# Mutational analysis of a minibinder against an S1-like domain-containing protein

The surface covered by the binder comprised a helix, the loop that follows it and adjacent strands of the target, an S1-like domain-containing protein from Coprobacillaceae. The binder was an 88-residue minibinder that met this surface with four strands and their loops.

Target sequence: MRIRRFHLNQIRYNKTEYSASLKASILRIGFSLPIRASLQDDKLICLDGHKRLSALEDILKENPDYKRGDYVYVEIMDNGDSRSNDSWRRRNLH

Starting binder sequence: QETAKEAMEKLAAKIKKELGLKVDIALNEDDKEDNGVALISSEDGKPLPGSIVEILKKLFKKEKLEIVEIYPEENGEIRFFFKAIEQF

Computed backbone of the complex, before any changes:
């Protein structure tokens, strides 16, 4: 397991729409899951978590003193182990 | 569906009552996943000993919640990522 903390500006992601409830949850307690990303040339490329990163971006724009700061927990995926990202999701699907 | 929310609420109450710890806990509401996050800290800001972390793991499991990852925060809080244990 390779989870580390990074600043938001170190992660490349697509700005994606998110619900108000997700934003409120993140504002109060942060992310419910680490972001999944690939490390390429000192850049983290988001694989899963675009909505959560988008919500955090807006939170920080609205309040630069957000108490949890701009740090993000990121699970770094090895390029040769694409299957590892599914174990959490498969167990949670209904 | 109510089992994950009820389990979360019972767990928070147990942690506060039995261990005297501060707890803030939430489920992930946007993606319809049965996962969530808890921030747990001592009232006095002291680090939580490993024996307390092991007790917390047992309390989560008793409420059908599985701790997936544990991360210490800089302010002495510990972040617990968890998911509901699926029933078969």
């Amino acid at each position: 397991m390779r989870i580390r903390r990074f600043h938001l500006n170190q992660i490349r992601y697509n700005k994606t729409e998110y619900s108000a409830s997700l934003k409120a949850s993140i504002l109060r307690i942060g992310f419910s899951l680490p972001i999944r990303a690939s490390l390429q040339d000192d850049k983290l490329i988001c694989l899963d978590g675009h909505k959560r990163l988008s919500a955090l971006e807006d939170i920080l724009k609205e309040n630069p003193d957000y108490k949890r700061g701009d740090y993000v927990y990121v699970e770094i995926m090895d390029n040769g182990d694409s299957r590892s990202n599914d174990s959490w999701r498969r167990r949670n699907l209904h | 569906q109510e089992t994950a929310k009820e389990a979360m609420e019972k767990l928070a109450a147990k942690i506060k009552k039995e261990l005297g710890l501060k707890v803030d806990i939430a489920l992930n509401e946007d993606d319809k996943e049965d996962n969530g996050v808890a921030l747990i800290s001592s009232e006095d800001g002291k680090p939580l000993p490993g024996s307390i972390v092991e007790i917390l793991k047992k309390l989560f499991k008793k409420e059908k919640l599985e701790i997936v990852e544990i991360y210490p925060e800089e302010n002495g809080e510990i972040r617990f990522f968890f998911k509901a244990i699926e029933q078969f």

In the starting model, binder A26, V37 and L39 gathered around I29 of the target helix, and binder D24 formed a salt bridge with target R28. Binder F81 lay across target loop residues S32, L33 and P34, while binder Y71 rested on target I3 and Y73.

All structures were computed, and every effect on binding was judged from a prediction of the interface rather than measured. Each round was compared with the parent, the best design up to that point, and mutations were carried forward only where stated.

## Round 1: E74->A/F81->M

With E74->A/F81->M, engagement with the target was expected to be impaired. Alanine could not keep the salt bridge from binder E74 to target R5, and methionine put a flexible chain where a ring had covered the target loop. The variant could not be placed reliably, and the two effects were not separable.

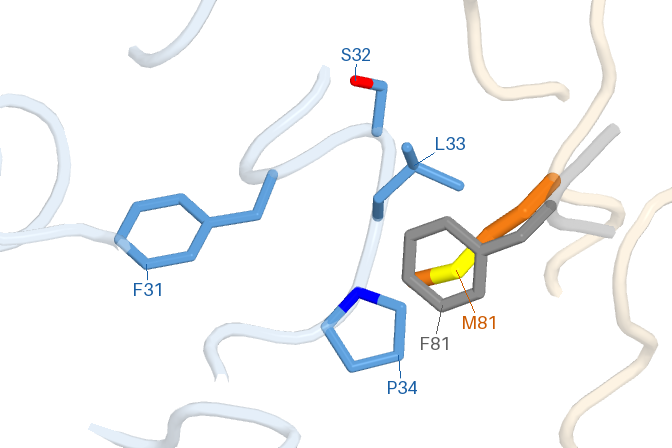
Binder F81->M beside target F31, S32, L33 and P34, with the old side chain gray, the new one orange and target residues blue. Only one of the repeated predictions is pictured each time, with dashes for its possible hydrogen bonds; the description keeps to bonds found in a majority of the models.

## Round 2: A26->G/R79->F

A26->G/R79->F was predicted to weaken binding. Glycine removed the methyl group that had touched target I29. Binder R79, on the fourth strand, had hydrogen-bonded to the backbone of that residue and leaned on target Y73, and a phenyl ring cannot donate such a bond. Either loss may have mattered, but no dependable model of the complex emerged.

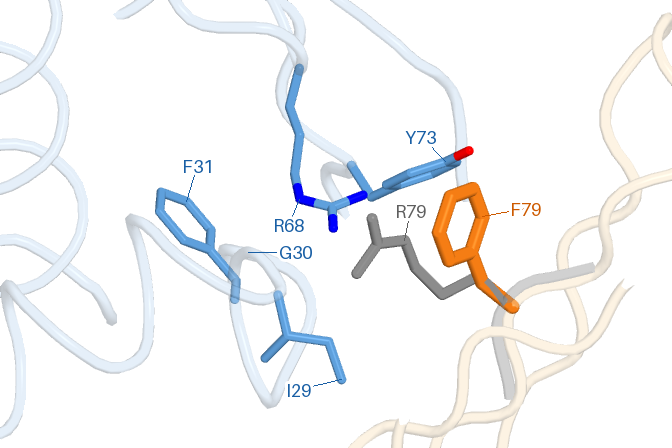
Binder R79->F, laid onto the parent's pose, with target I29, G30, F31, R68 and Y73.

## Round 3: A38->Y/E77->A

A38->Y/E77->A yielded a binder predicted to grip the target less firmly than the parent. Its placement was uncertain, and the earlier contacts explained little: binder A38 had made no steady contact, and E77 had only grazed target R68.

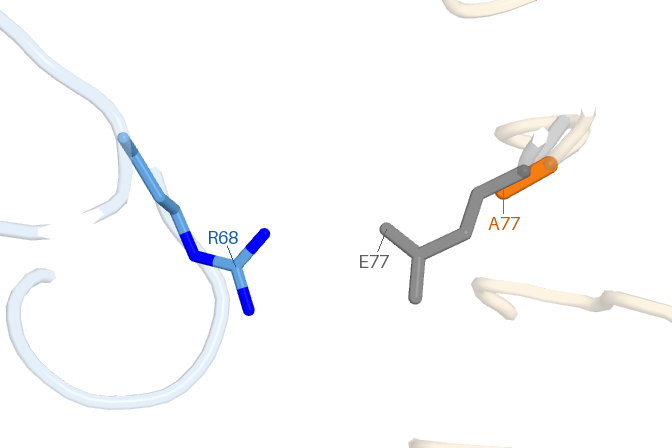
Binder E77->A, laid onto the parent's pose, with target R68.

## Round 4: I25->S/E29->Q

Once the binder took on I25->S/E29->Q, its predicted engagement was greatly enhanced. Binder E29 had merely brushed target S21, whereas Q29, in a shifted pose, nestled against target L22, S25, F31 and S32. It hydrogen-bonded to target S25 and the backbone of G30 and S32, plausibly because a neutral amide can donate hydrogen bonds where a carboxylate cannot.

Binder S25 gained a backbone hydrogen bond to target R28. Binder D30 reached target K51, and binder K32 met target L33 and paired with D48, although binder N28 lost its hydrogen bond to target S32. Both mutations were carried forward.

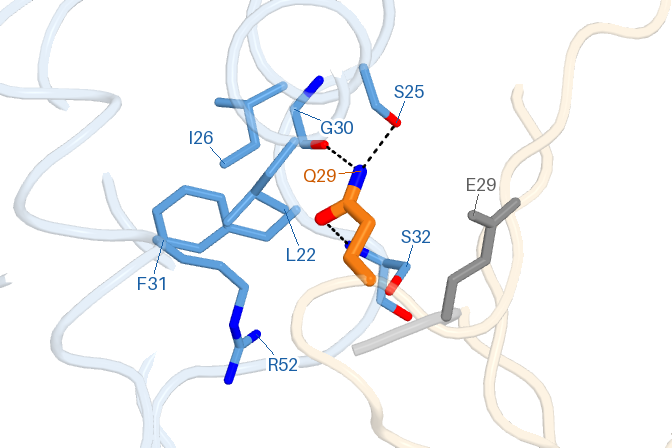
Binder E29->Q, with the old binder laid onto the new pose, among target L22, S25, G30, F31 and S32.

## Round 5: Q29->K/E69->L

Q29->K/E69->L sharply weakened predicted binding, and no reliable pose was found. Lysine replaced the binder's hydrogen-bonding amide with a longer, charged group, probably a poor match for the niche between the target's helix and loop. Binder E69, which had lain against target I3, changed too and may have contributed.

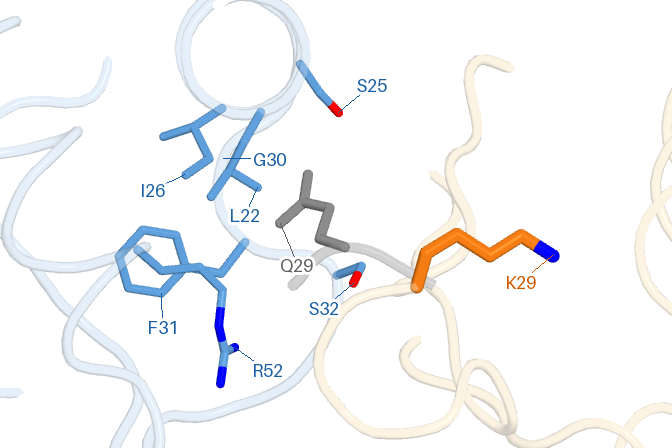
Binder Q29->K, laid onto the parent's pose, with target L22, S25, G30, S32 and R52.

## Round 6: S25->I/K32->D

S25->I/K32->D gave a binder expected to hold the target less firmly. The restored isoleucine kept the backbone hydrogen bond to target R28, which therefore did not require serine. Binder D32 lost the lysine's packing on target L33 and its salt bridge with D48, and binder D30 left target K51. A short acid replacing the partner of a target acid seemed the likelier cause.

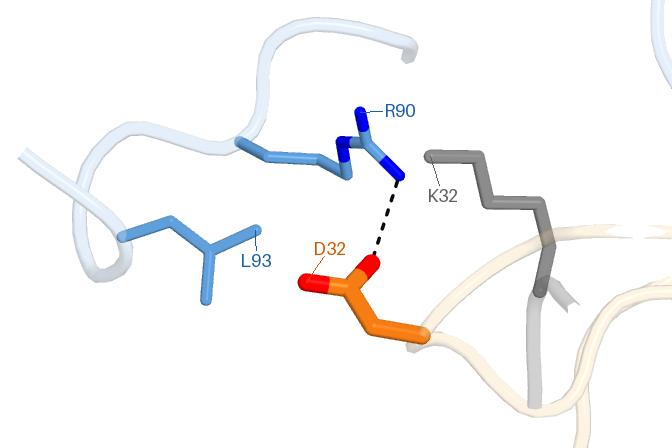
Binder K32->D, with the old binder laid onto the new pose, and target R90 and L93.

## Round 7: Q29->E/R79->P

With Q29->E/R79->P, engagement was predicted to be severely impaired, and the binder's position became uncertain. Both mutations removed side chains that had donated hydrogen bonds to the target backbone. Since the starting design had adopted a pose with E29, proline probably added to the damage, perhaps by also distorting the fourth strand.

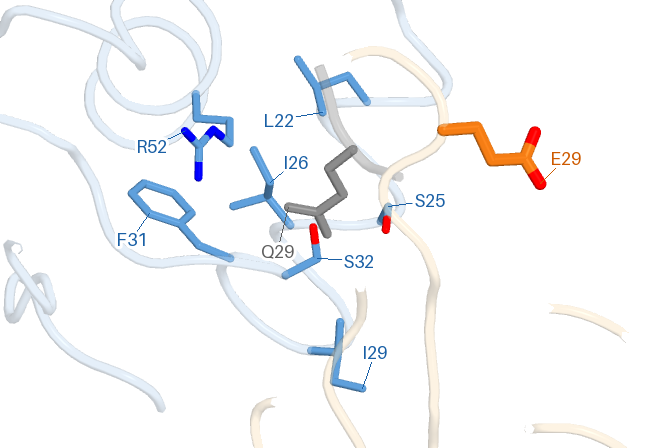
Binder Q29->E, laid onto the parent's pose, with target L22, S25, F31, S32 and R52.

## Round 8: Q29->D/Y71->L

Q29->D/Y71->L was computed to weaken binding. Binder D29, shorter than glutamine and charged, lost the hydrogen-bond network and only skimmed target S21. Binder L71 still reached target Y73 but no longer I3. The pose shifted, and binder K32 parted from target L33 and D48, suggesting that glutamine had helped to position the whole loop.

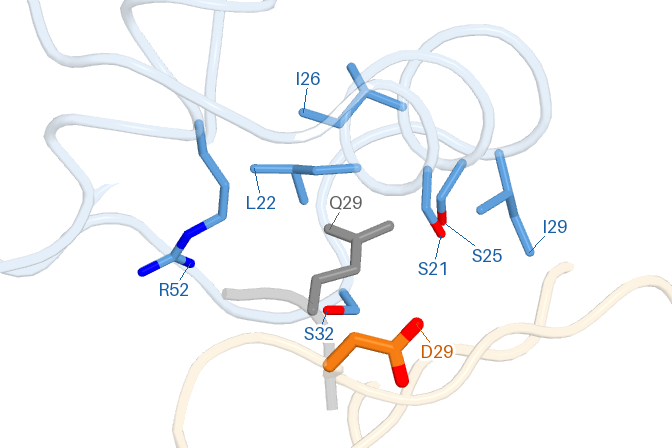
Binder Q29->D with target S21, L22, S25 and S32.

## Round 9: E77->Q/F81->L

E77->Q/F81->L produced a binder with a much looser predicted grip. In the parent, binder E77 had formed a salt bridge with target R68, which neutral glutamine lost. Binder L81 kept target S32 and P34 but not L33 or Y73, consistent with leucine covering less surface than a ring. Binder D30, K32 and E73 also lost interactions with target K51, L33 and Y73, respectively.

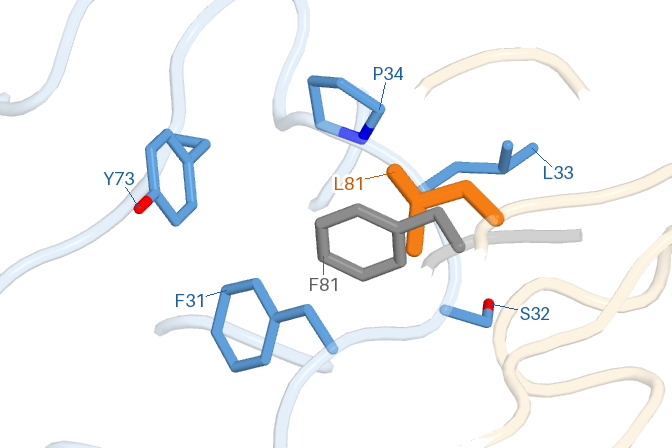
Binder F81->L with target F31, S32, L33, P34 and Y73.

## Round 10: Y71->L/R79->Y

When the binder took on Y71->L/R79->Y, its modelled engagement was greatly impaired, leaving no trustworthy pose. Leucine removed the ring that had spanned target I3 and Y73, and a rigid tyrosine presumably could not reproduce the arginine's reach to the backbone of target I29.

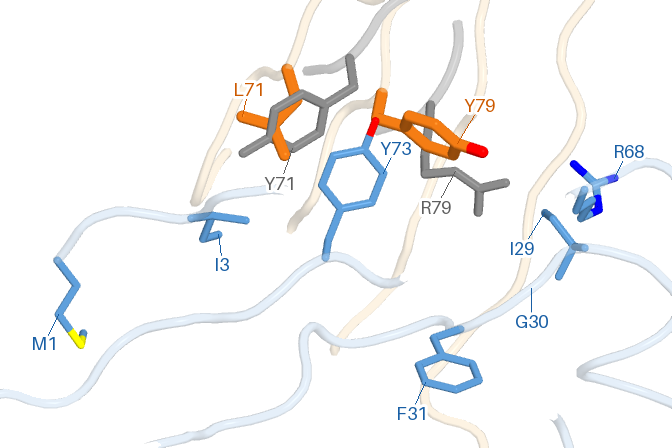
Binder Y71->L/R79->Y with target I3, I29, R68 and Y73.

## Round 11: L27->H/F81->S

L27->H/F81->S was predicted to weaken binding. Binder position 27 lost only a marginal contact with target S32. Binder S81 hydrogen-bonded to the backbone of that residue but gave up the ring's broad packing. The shifted pose added polar contacts, including a salt bridge from binder E33 to target R36, which apparently did not offset lost packing here and on target I3 and K51.

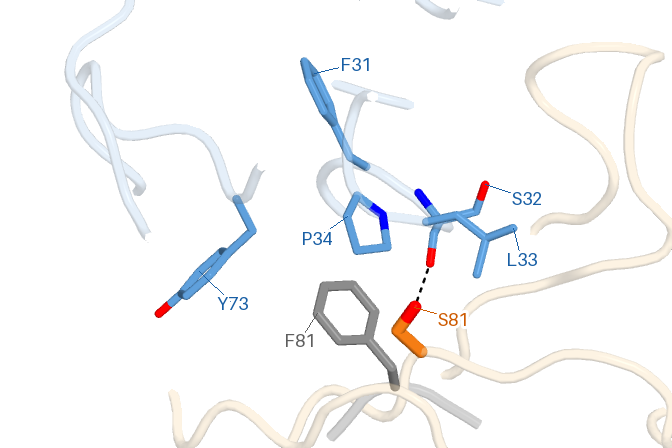
Binder F81->S with target F31, S32, L33, P34 and Y73.

## Round 12: E69->N/Y71->F

E69->N/Y71->F yielded a binder predicted to grip more firmly than the parent. On the third strand, F71 kept the packing against target I3 and Y73, so those contacts did not need the hydroxyl. Binder N69 only brushed target M1 and I3, whereas glutamate had rested on I3. The contacts did not explain the gain. Both mutations were retained.

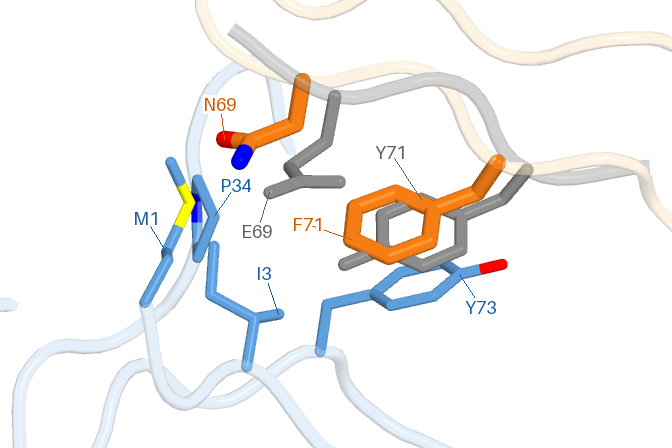
Binder E69->N/Y71->F with target M1, I3, P34 and Y73.

## Round 13: K32->R/V37->L

With K32->R/V37->L, engagement was expected to be strongly impaired. Binder L37 touched target I29 and S32, as valine had. Binder R32, although still positive, lost target L33 and D48 and lay near the like-charged target R36, while binder D30 lost target K51. Charge alone thus seemed insufficient at position 32, though leucine's extra bulk may also have mattered.

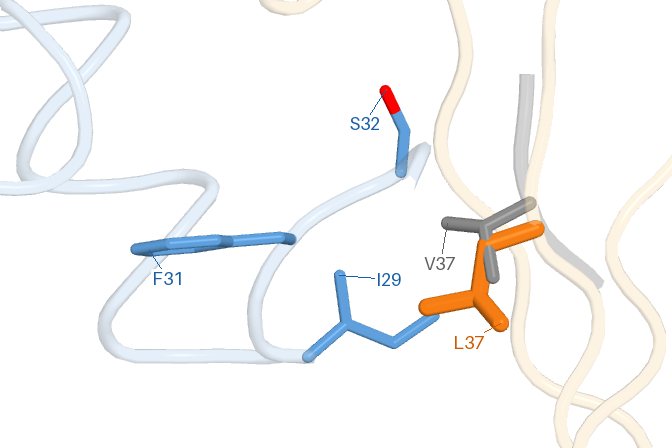
Binder V37->L with target I29, F31 and S32.

## Round 14: L39->V/E43->K

L39->V/E43->K strengthened predicted binding. Binder V39 kept the leucine's contact with target I29, and loop position 43 had no steady target contact before or after. The contacts offered no explanation, although valine's preference for strands or the altered net charge may have helped. Both mutations entered the parent.

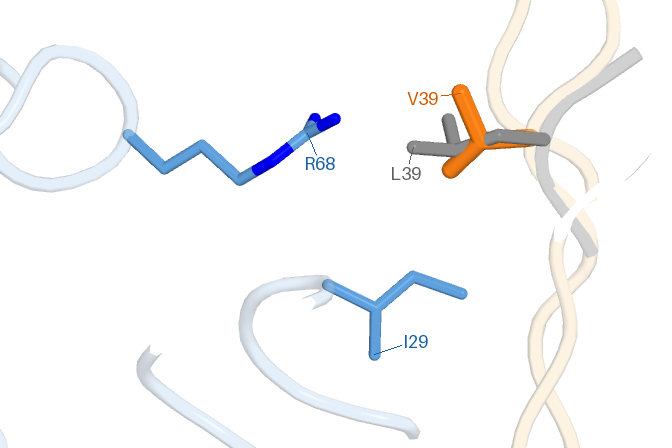
Binder L39->V with target I29 and R68.

## Round 15: F71->Y/R79->K

F71->Y/R79->K gave a binder computed to hold the target far less firmly. Binder Y71 preserved the contacts with target I3 and Y73. Binder K79 also stayed against target Y73 but lost the hydrogen bond to the backbone of target I29. This suggested a need for arginine's longer reach and guanidinium group, although a cost from the restored hydroxyl was not excluded.

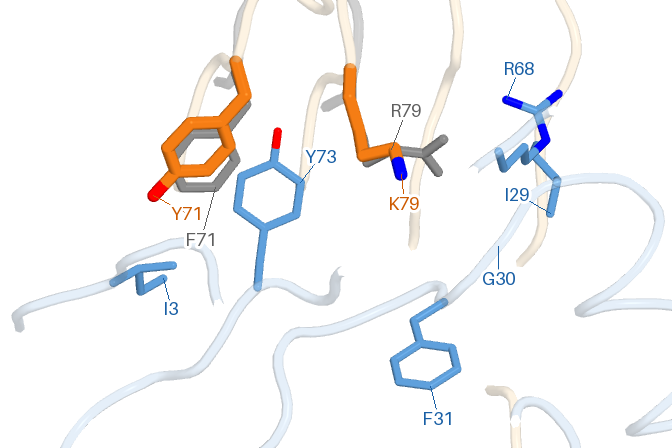
Binder F71->Y/R79->K with target I3, I29, R68 and Y73.

## Round 16: N28->S/K32->P

Once the binder carried N28->S/K32->P, its predicted engagement fell steeply. Binder position 28 remained at the fringe of the target loop. Proline lost the lysine's packing on target L33 and salt bridge with D48, and may have constrained the binder's own loop. A contact gained between binder A26 and target I29 evidently did not compensate.

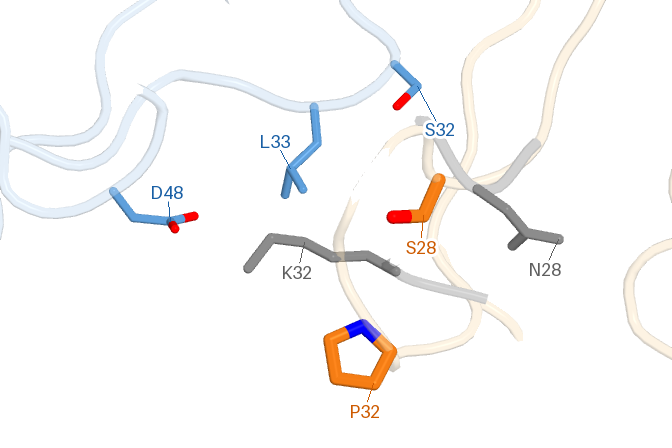
Binder N28->S/K32->P with target S32, L33 and D48.

## Round 17: V37->A/N75->D

V37->A/N75->D left predicted binding about unchanged. The smaller A37 kept target S32 but lost I29, and binder position 75 remained without a steady partner. Binder N28 gained hydrogen bonds to target S32 and packing on L33. These may have balanced the losses, which extended to binder D24 with target I29 and binder Q29 with target S25. The parent was kept.

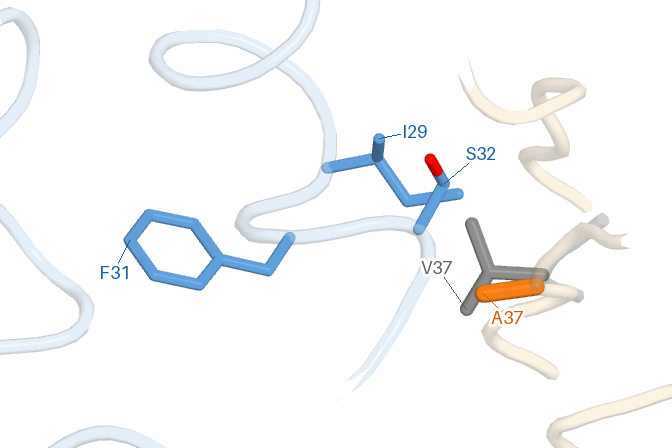
Binder V37->A with target I29, F31 and S32.

## Round 18: N28->S/V37->A

N28->S/V37->A yielded a binder expected to grip less firmly than the parent. Binder A37 again lost target I29, while binder S28 made a backbone hydrogen bond to target S32 and touched L33. Binder Q29 gained a hydrogen bond to target S21 but lost those to S25 and the G30 backbone, and new contacts from binder A26 and R79 did not rescue the variant. Comparison with round 17 suggested that asparagine at binder position 28 had helped to accommodate the alanine, although position 75 also differed.

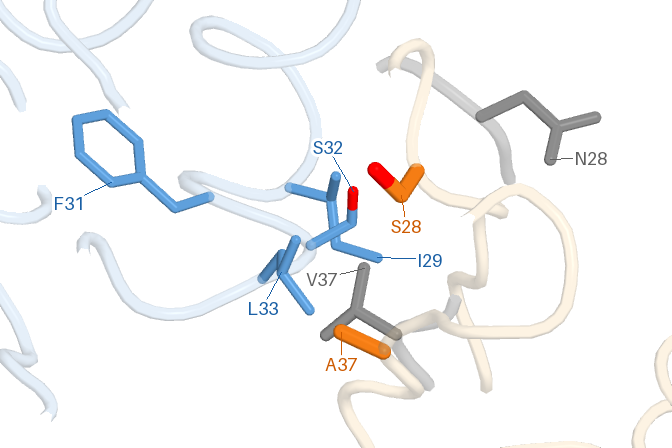
Binder N28->S/V37->A with target I29, F31, S32 and L33.

## Final design and preferences of the target

The best design was that of round 14. It carried I25->S/E29->Q/L39->V/E43->K/E69->N/Y71->F and was predicted to bind far better than the starting design, with a confidently modelled interface.

Final binder sequence: QETAKEAMEKLAAKIKKELGLKVDSALNQDDKEDNGVAVISSKDGKPLPGSIVEILKKLFKKEKLEIVNIFPEENGEIRFFFKAIEQF

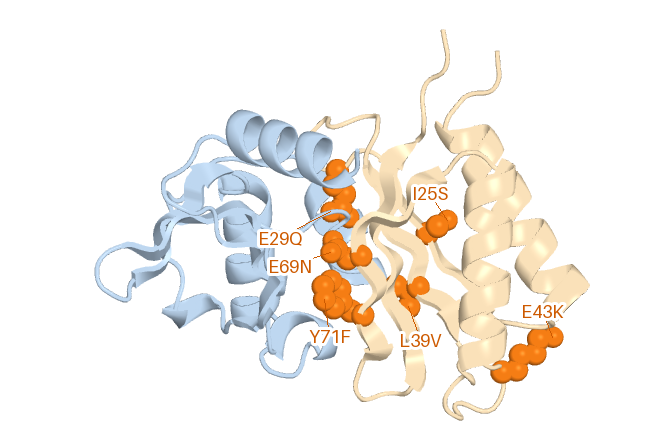
The whole final complex, with the target pale blue, the binder pale orange and side chains that differ from the start shown as orange spheres.

The predictions favored a binder that offered hydrogen bonds to the backbone where the target helix turns into its loop, through glutamine at binder position 29 and arginine at 79. They also favored broad nonpolar cover, with phenylalanine at 81 over target S32, L33, P34 and Y73, an aromatic ring at 71 over target I3 and Y73, and compact valines at 37 and 39 against target I29. Around these, binder K32, D24, E74 and E77 complemented the charges of target D48, R28, R5 and R68, respectively.

Because mutations came in pairs, preferences at single positions remained inferences. With that caveat, the predictions argued against a charged residue at binder position 29, a nonaromatic one at 71 or 81, removal of the acids at 74 and 77, and replacement of K32 or R79, even by another positively charged side chain.